Scientist: The target is the biotin carboxyl carrier protein of acetyl-CoA carboxylase from Saccharopolyspora, possibly just one domain: MSTVEAHVPGVFYRRPSPDAAPFIEAGSVVEAGQTIALIEIMKTFNEVKADKSCRVSKILLDDGDEVDVGQTMFEVDEP

The starting antibody Fv, with heavy (HC) and light (LC) chains each numbered sequentially, is: VH: EVKLVESGGGLVQPGGSLKLSCAASGITFSSQRMSWVRQTPEKRLEWVAYIMPVRGWTYYPDTVKGRFTISRDNAKNSLYLQMSSLRSEDTAMYYCARMEKLPSSKRIMDVWGAGTTVTVSS VL: DIQMTQSPSSLSASLGGKVTITCKASQDIYEFLAWYQHKPGKGPRLLIQYADELAPDIPSRFTGSGSGRDYSFSISNLEPEDIAIYYCLQSDDGRTFGGGTQLEIK

Predicted complex (target, then binder):
Amino acid sequence: MSTVEAHVPGVFYRRPSPDAAPFIEAGSVVEAGQTIALIEIMKTFNEVKADKSCRVSKILLDDGDEVDVGQTMFEVDEP
Amino acid sequence: EVKLVESGGGLVQPGGSLKLSCAASGITFSSQRMSWVRQTPEKRLEWVAYIMPVRGWTYYPDTVKGRFTISRDNAKNSLYLQMSSLRSEDTAMYYCARMEKLPSSKRIMDVWGAGTTVTVSS
Amino acid sequence: DIQMTQSPSSLSASLGGKVTITCKASQDIYEFLAWYQHKPGKGPRLLIQYADELAPDIPSRFTGSGSGRDYSFSISNLEPEDIAIYYCLQSDDGRTFGGGTQLEIK
């Protein structure tokens, strides 16, 4: 089990808009470079991308949650 | 102490409208994520609306989407649920709830009001 | 949508006894499961979060367990104040309650 931590502080979002499907769900297998979340800083959305191929086991945050640098956002496993 | 007090319930005809209010105290309301949850006469709990503090995103299940509107007035520390096109199935006790992030968990309702009753009947 | 199937719908037990309630999710919910107590005239009360973590000020005679799709909740040393309806809530995606379990003390 590994983690994905926030590199910047801001407001976390699982989806690009309230009516959209989330980028990923728990259990999703993702590839390197795939967008898995957004962090909003001063009204600008910054993409959170997977560093490597992995399976997302837990998503620890909801839309609109504040996140600090170093805070865990996801737990991941080998694909 | 966080306190949530619902009001505005009553008896209404099918097809009618009703607006519920929830007065909040003991919290910084403008930063709070809030929900309305109802308990049916069959004692089932159903989440019916959700509003974020940031960007004002709102969420509804299909059962009420287009008929119910959640809103907030941060200056008055108040949450609202505007209900329209009411049906007998909307008869329930309606609760205002704060959603809070707990350690190791996602946001869930941690503080609830005592509820206000809505009856939709001919 | 994630469906939650809660069993049984009602229970009757003796003071000092133990009861167990179960919830089954339609898919893995990764331990994002809470348990609530609801008494007439009051709002629901959070008992357990994250499948097995006691909420603040909740007695340890309330316990939770489970993983994947299958979760259990138990009350030991039953007291008269435990008469209530109990609900599970999944919070993995959206928020869905189980159908509830009415507990009676005989």

Colleague: All structures and binding outcomes here are computed estimates, and none has been measured.

Scientist: What does HC W57M do? In CDR-H2, Trp57 lies against target Tyr13, Arg15, Ser17 and Pro18.

Colleague: Predicted affinity falls sharply, and the mutant cannot be placed reliably on the target. Methionine probably cannot cover that patch as a broad, flat ring does.

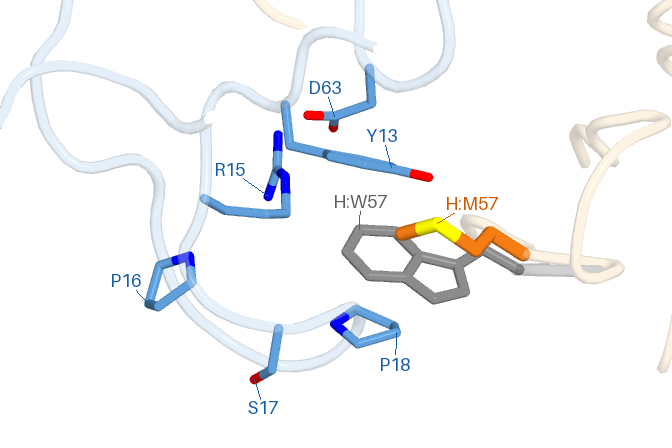
HC W57M, with the old side chain gray, the new one orange, and target Tyr13, Arg15, Pro16, Ser17, Pro18 and Asp63 blue. In every panel, a dashed line is a polar contact in that particular model; the text goes by what most predictions agree on, which may be fewer bonds.

Scientist: And LC Y50G, in CDR-L2? The tyrosine hydrogen-bonds to target Lys58.

Colleague: Predicted affinity hardly moves. Glycine makes no lasting contact, so that bond seems dispensable. The starting sequence remains the working design.

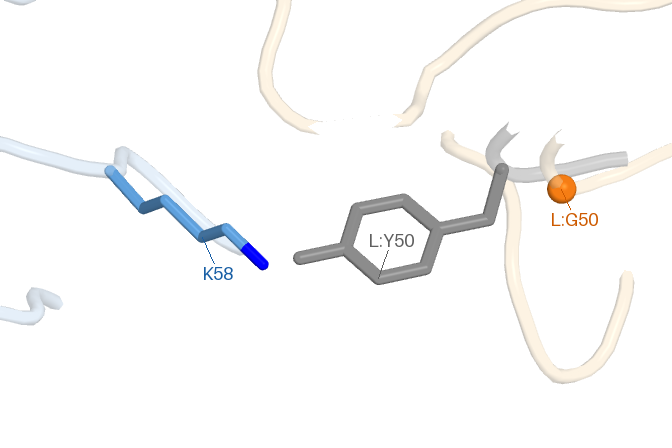
LC Y50G beside target Lys58.

Scientist: HC Thr58, in CDR-H2, only grazes target Pro18. What happens with T58K?

Colleague: The modelled interaction gets stronger, and this becomes the working design. Lysine also just grazes Pro18, but neighbouring HC Tyr59 now rests on target Asp63. The benefit may be indirect, through how the loop sits.

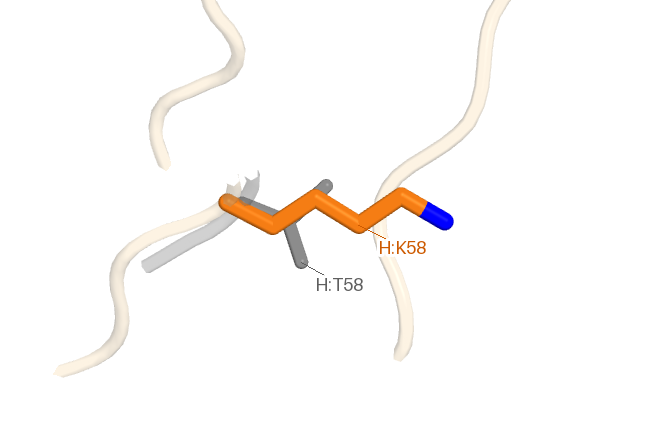
HC T58K, with no target residue near enough to draw.

Scientist: How about LC D92M? That CDR-L3 aspartate brushes target Arg14 and Ala26.

Colleague: It is a large predicted loss, with no dependable binding arrangement. Such light contacts don't explain it, though a longer, hydrophobic side chain may fit poorly here.

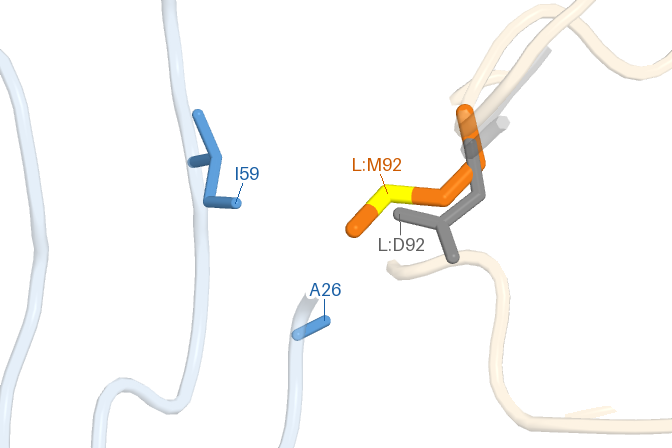
LC D92M near target Ala26 and Ile59.

Scientist: What if LC Y50R replaces the tyrosine bonded to target Lys58?

Colleague: That is expected to hurt. Arginine finds no stable partner, LC Glu31 loses its salt bridge to Lys58, and LC Tyr30 comes off target Ala26 and Ser57. Since glycine is tolerated, the likely trouble is added positive charge near the lysine.

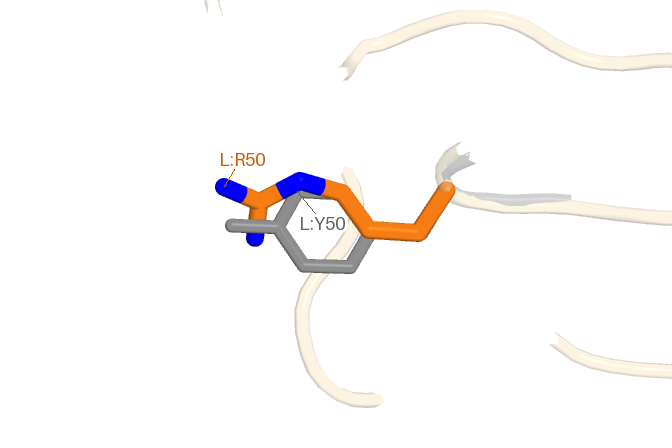
LC Y50R, with the earlier binder overlaid on the new pose and no target residue close enough to show.

Scientist: In CDR-H2, HC Met52 sits against target Asp63 and Gly64. How does M52Y fare?

Colleague: Predicted affinity decreases steeply, and the complex has no trustworthy pose. A rigid aromatic ring may be too large for this space.

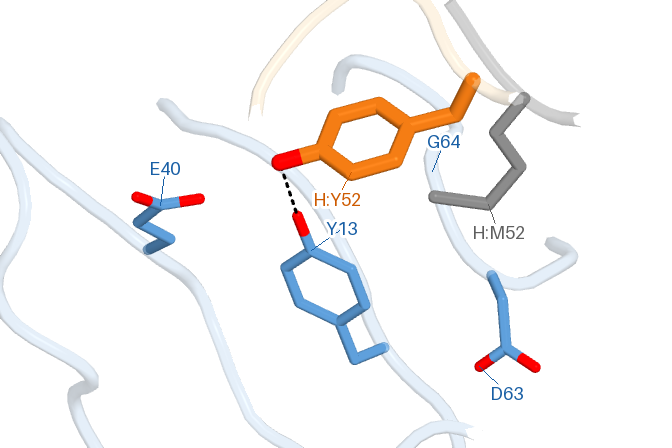
HC M52Y among target Tyr13, Glu40, Asp63 and Gly64.

Scientist: And HC M52R, at that same contact with target Asp63 and Gly64?

Colleague: The modelled interaction gets much weaker, again without a credible pose. Nearby acids do not guarantee that arginine fits: it may be too long, or costly to bury. Methionine stays.

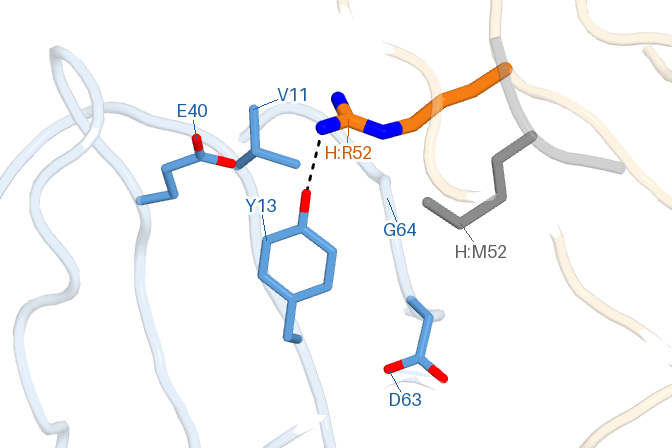
HC M52R with target Val11, Tyr13, Glu40, Asp63 and Gly64.

Scientist: What about HC K106H, in CDR-H3? The lysine hydrogen-bonds to the backbone of target Ile59, touches Leu60 and Asp62, and lies near the like charge of Arg14.

Colleague: Predicted affinity is about level, so lysine stays. Histidine keeps the Ile59 bond and Asp62 contact, shedding both the Leu60 contact and the charge conflict. LC Tyr30 and Asp92 gain hydrogen bonds to target Gly27 and Arg14 respectively, while HC Trp57 loses a contact with target Pro16. These shifts may cancel out.

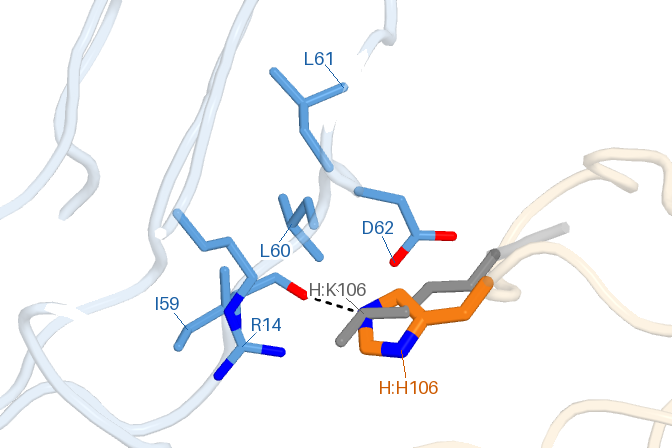
HC K106H with target Arg14, Ile59, Leu60, Leu61 and Asp62.

Scientist: Next door, HC Arg107 forms a salt bridge with target Asp65, and its backbone hydrogen-bonds to Asp62. What does R107E give?

Colleague: A heavy predicted loss, and no convincing placement on the target. Glutamate presumably turns attraction into repulsion along this acidic stretch.

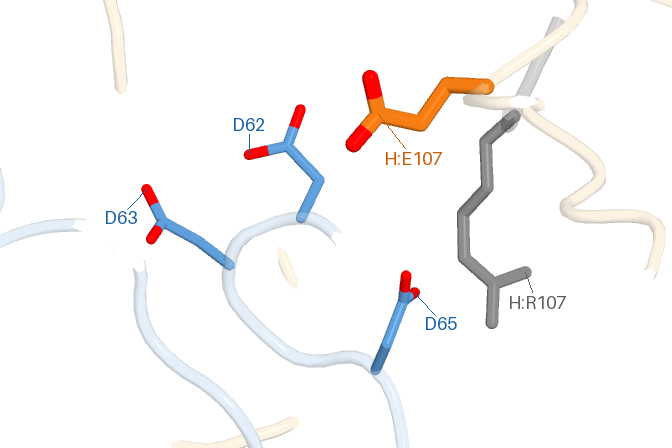
HC R107E near target Asp62, Asp63 and Asp65.

Scientist: Consider HC R55W, in CDR-H2. The arginine lies on target Tyr13 and Phe45 and pairs with Glu40.

Colleague: Predicted affinity falls a long way, leaving the pose uncertain. Tryptophan might seem suited to aromatic neighbours, but it cannot form the salt bridge and its bulk may not fit.

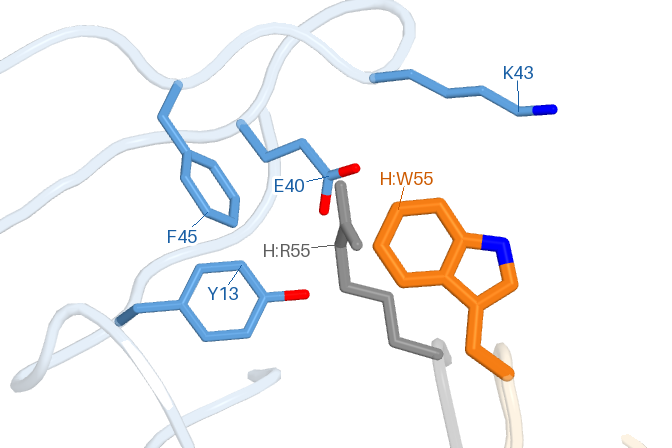
HC R55W, overlaid on the earlier design's pose, with target Tyr13, Glu40, Lys43 and Phe45.

Scientist: How does HC M52I go, replacing the methionine against target Asp63 and Gly64?

Colleague: Predicted affinity rises, and the change joins T58K in the working design. Isoleucine keeps the Asp63 contact, while HC Val54 now meets Gly64. Taken with the tyrosine and arginine mutants, this suggests a tight site that prefers a compact hydrophobic side chain.

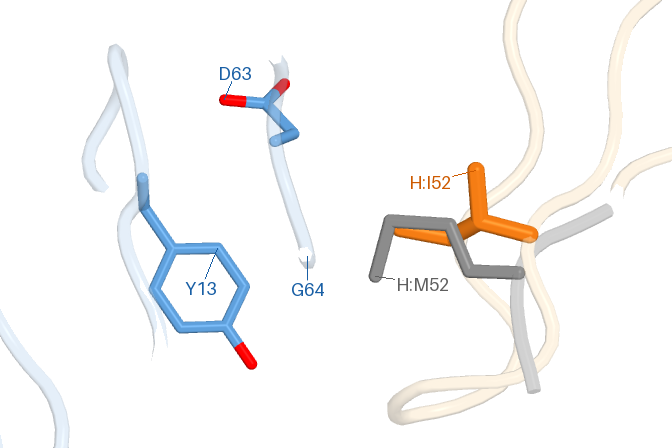
HC M52I beside target Tyr13, Asp63 and Gly64.

Scientist: In CDR-L1, LC Tyr30 now hydrogen-bonds to the target's Arg55 and leans on its Ser57 and Lys58. What about Y30H?

Colleague: There is no clear predicted difference, and tyrosine stays. Histidine touches Lys58 and bonds to the Ser57 backbone, so a smaller ring seems adequate. Elsewhere, HC Val54 leaves target Gly64, and HC Trp57 loses a contact with target Asp63.

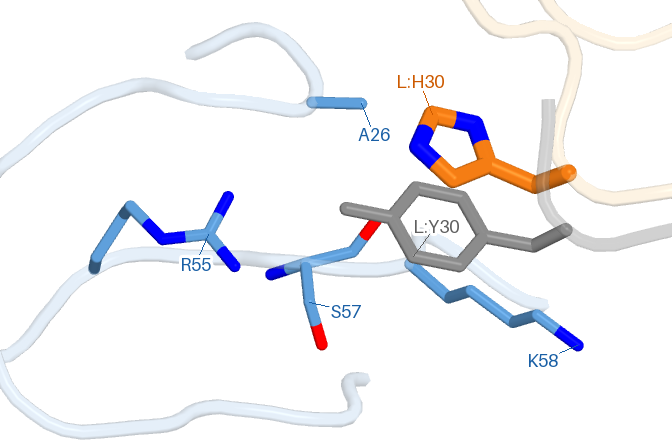
LC Y30H with target Ala26, Arg55, Ser57 and Lys58.

Scientist: LC Gln27, also in CDR-L1, just reaches target Ala26. What does Q27W do?

Colleague: The modelled interaction is much the same. Tryptophan makes no consistent contact, probably because this position lies at the rim.

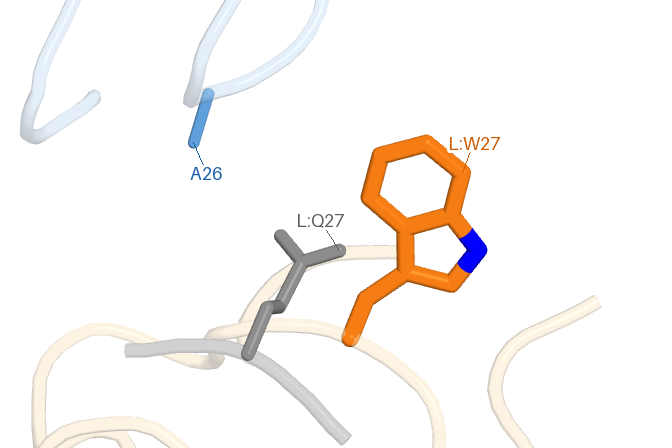
LC Q27W near target Ala26.

Scientist: And LC Y30E, replacing the ring that meets target Arg55, Ser57 and Lys58?

Colleague: Predicted affinity decreases. Glutamate only rests against Lys58, forming no salt bridge with either basic residue. Given the histidine result, a ring with a hydrogen-bonding group seems more useful here than opposite charge.

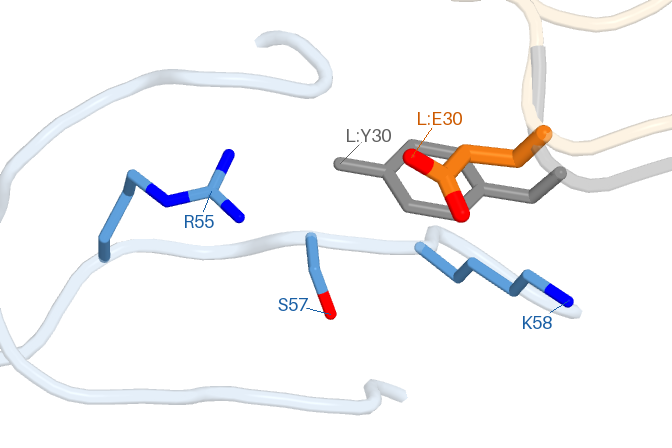
LC Y30E with target Arg55, Ser57 and Lys58.

Scientist: In the working design, LC Tyr50 now only skims target Lys58. How about Y50D?

Colleague: It is expected neither to help nor to hurt, so it isn't kept. Aspartate does not settle on Lys58. HC Arg55 gains a hydrogen bond to target Tyr13, while HC Arg107 loses its backbone bond to target Asp62. Position 50 apparently contributes little, though arginine there carries a predicted cost.

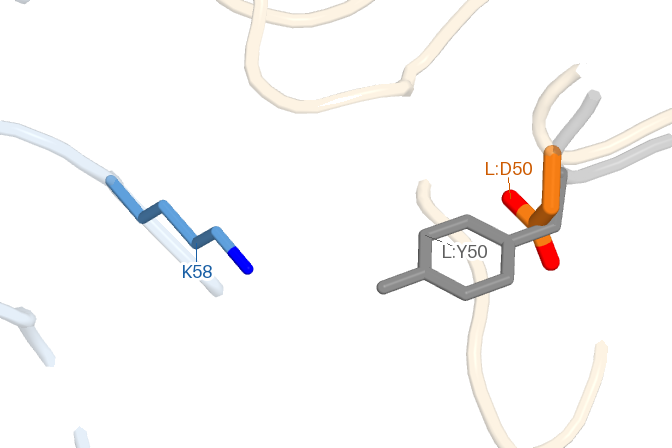
LC Y50D beside target Lys58.

Scientist: What comes of LC Q27F, at the glutamine's faint contact with target Ala26?

Colleague: Predicted affinity is essentially unchanged, and glutamine stays. Like tryptophan, phenylalanine finds no regular partner, suggesting there is little here for a ring to cover.

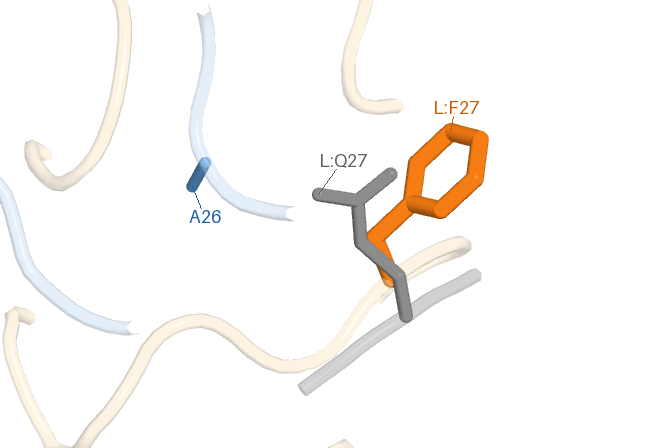
LC Q27F near target Ala26.

Scientist: What about HC R55E, replacing the arginine that meets target Tyr13, Phe45 and Glu40?

Colleague: The modelled interaction gets weaker. Glutamate holds no contact, and HC Val54 and Trp57 slip off target Gly64 and Pro16 respectively. Glu40 probably repels it. Both replacements here remove the positive charge, which points to the salt bridge mattering.

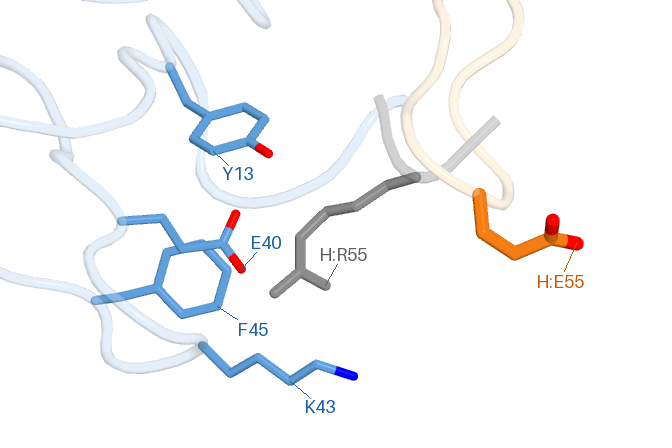
HC R55E with target Tyr13, Glu40, Lys43 and Phe45.

Scientist: And LC D92N? The aspartate now makes only glancing contact with target Ala26.

Colleague: That is a predicted gain, and it enters the working design. Asparagine hydrogen-bonds to the backbone of target Ser57 and Ile59, although LC Tyr30 loses its bond to target Arg55. The amide can donate hydrogen bonds to backbone carbonyls, as neither aspartate nor methionine side chains can, which likely explains the gain.

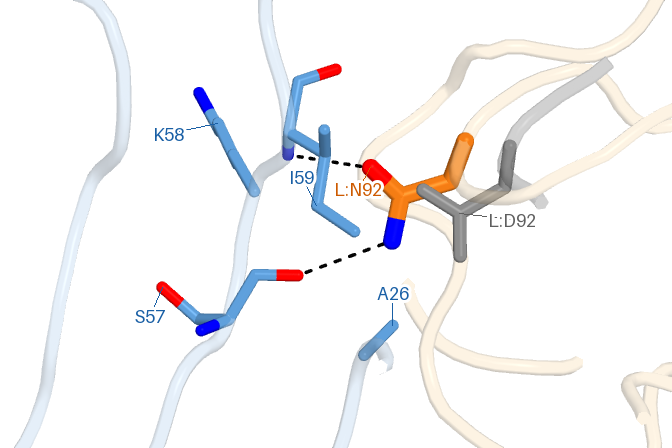
LC D92N with target Ala26, Ser57, Lys58 and Ile59.

Scientist: Which design comes out best overall?

Colleague: The one carrying HC T58K + HC M52I + LC D92N. Its predicted affinity is far above the starting design's, and its interface is modelled with confidence: VH: EVKLVESGGGLVQPGGSLKLSCAASGITFSSQRMSWVRQTPEKRLEWVAYIIPVRGWKYYPDTVKGRFTISRDNAKNSLYLQMSSLRSEDTAMYYCARMEKLPSSKRIMDVWGAGTTVTVSS VL: DIQMTQSPSSLSASLGGKVTITCKASQDIYEFLAWYQHKPGKGPRLLIQYADELAPDIPSRFTGSGSGRDYSFSISNLEPEDIAIYYCLQSNDGRTFGGGTQLEIK

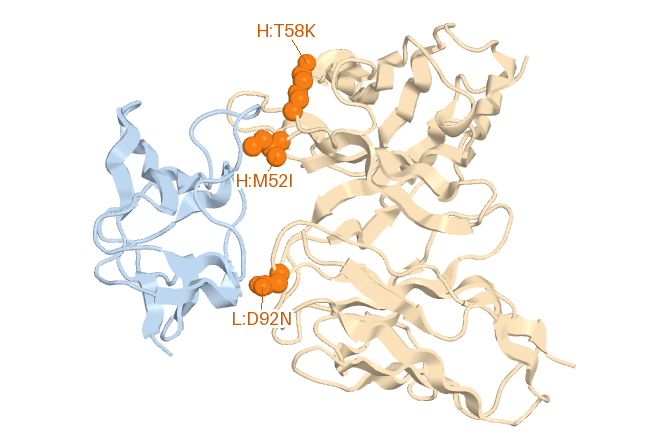
The whole final complex, with the target pale blue, the binder pale orange, and side chains that differ from the start as orange spheres.

Scientist: So what does this target want from a binder?

Colleague: The predictions favor positive charges placed against its acids: HC Arg55 at target Glu40, and HC Arg107 at target Asp65. HC Arg33 and LC Arg95 also pair with target Asp65 and Asp62 respectively, and LC Asp93 with target Arg14, though no mutant tests those three.

They favor a broad ring, HC Trp57, over target Tyr13 and Arg15 through Pro18, and a compact hydrophobic residue, HC Ile52, against target Asp63. HC Lys58 seems to help indirectly. Along target Ser57 to Ile59, they favor a small hydrogen-bond donor at LC 92 and a polar ring at LC 30, with lysine or histidine at HC 106.

Changes expected to hurt include losing the HC 57 ring, crowding HC 52, replacing HC Arg55 with tryptophan or glutamate, and reversing the charge at HC 107. On the light chain, the predictions argue against methionine at 92, glutamate at 30 and arginine at 50. Aromatics at LC 27 and an acid at LC 50 bring no predicted benefit.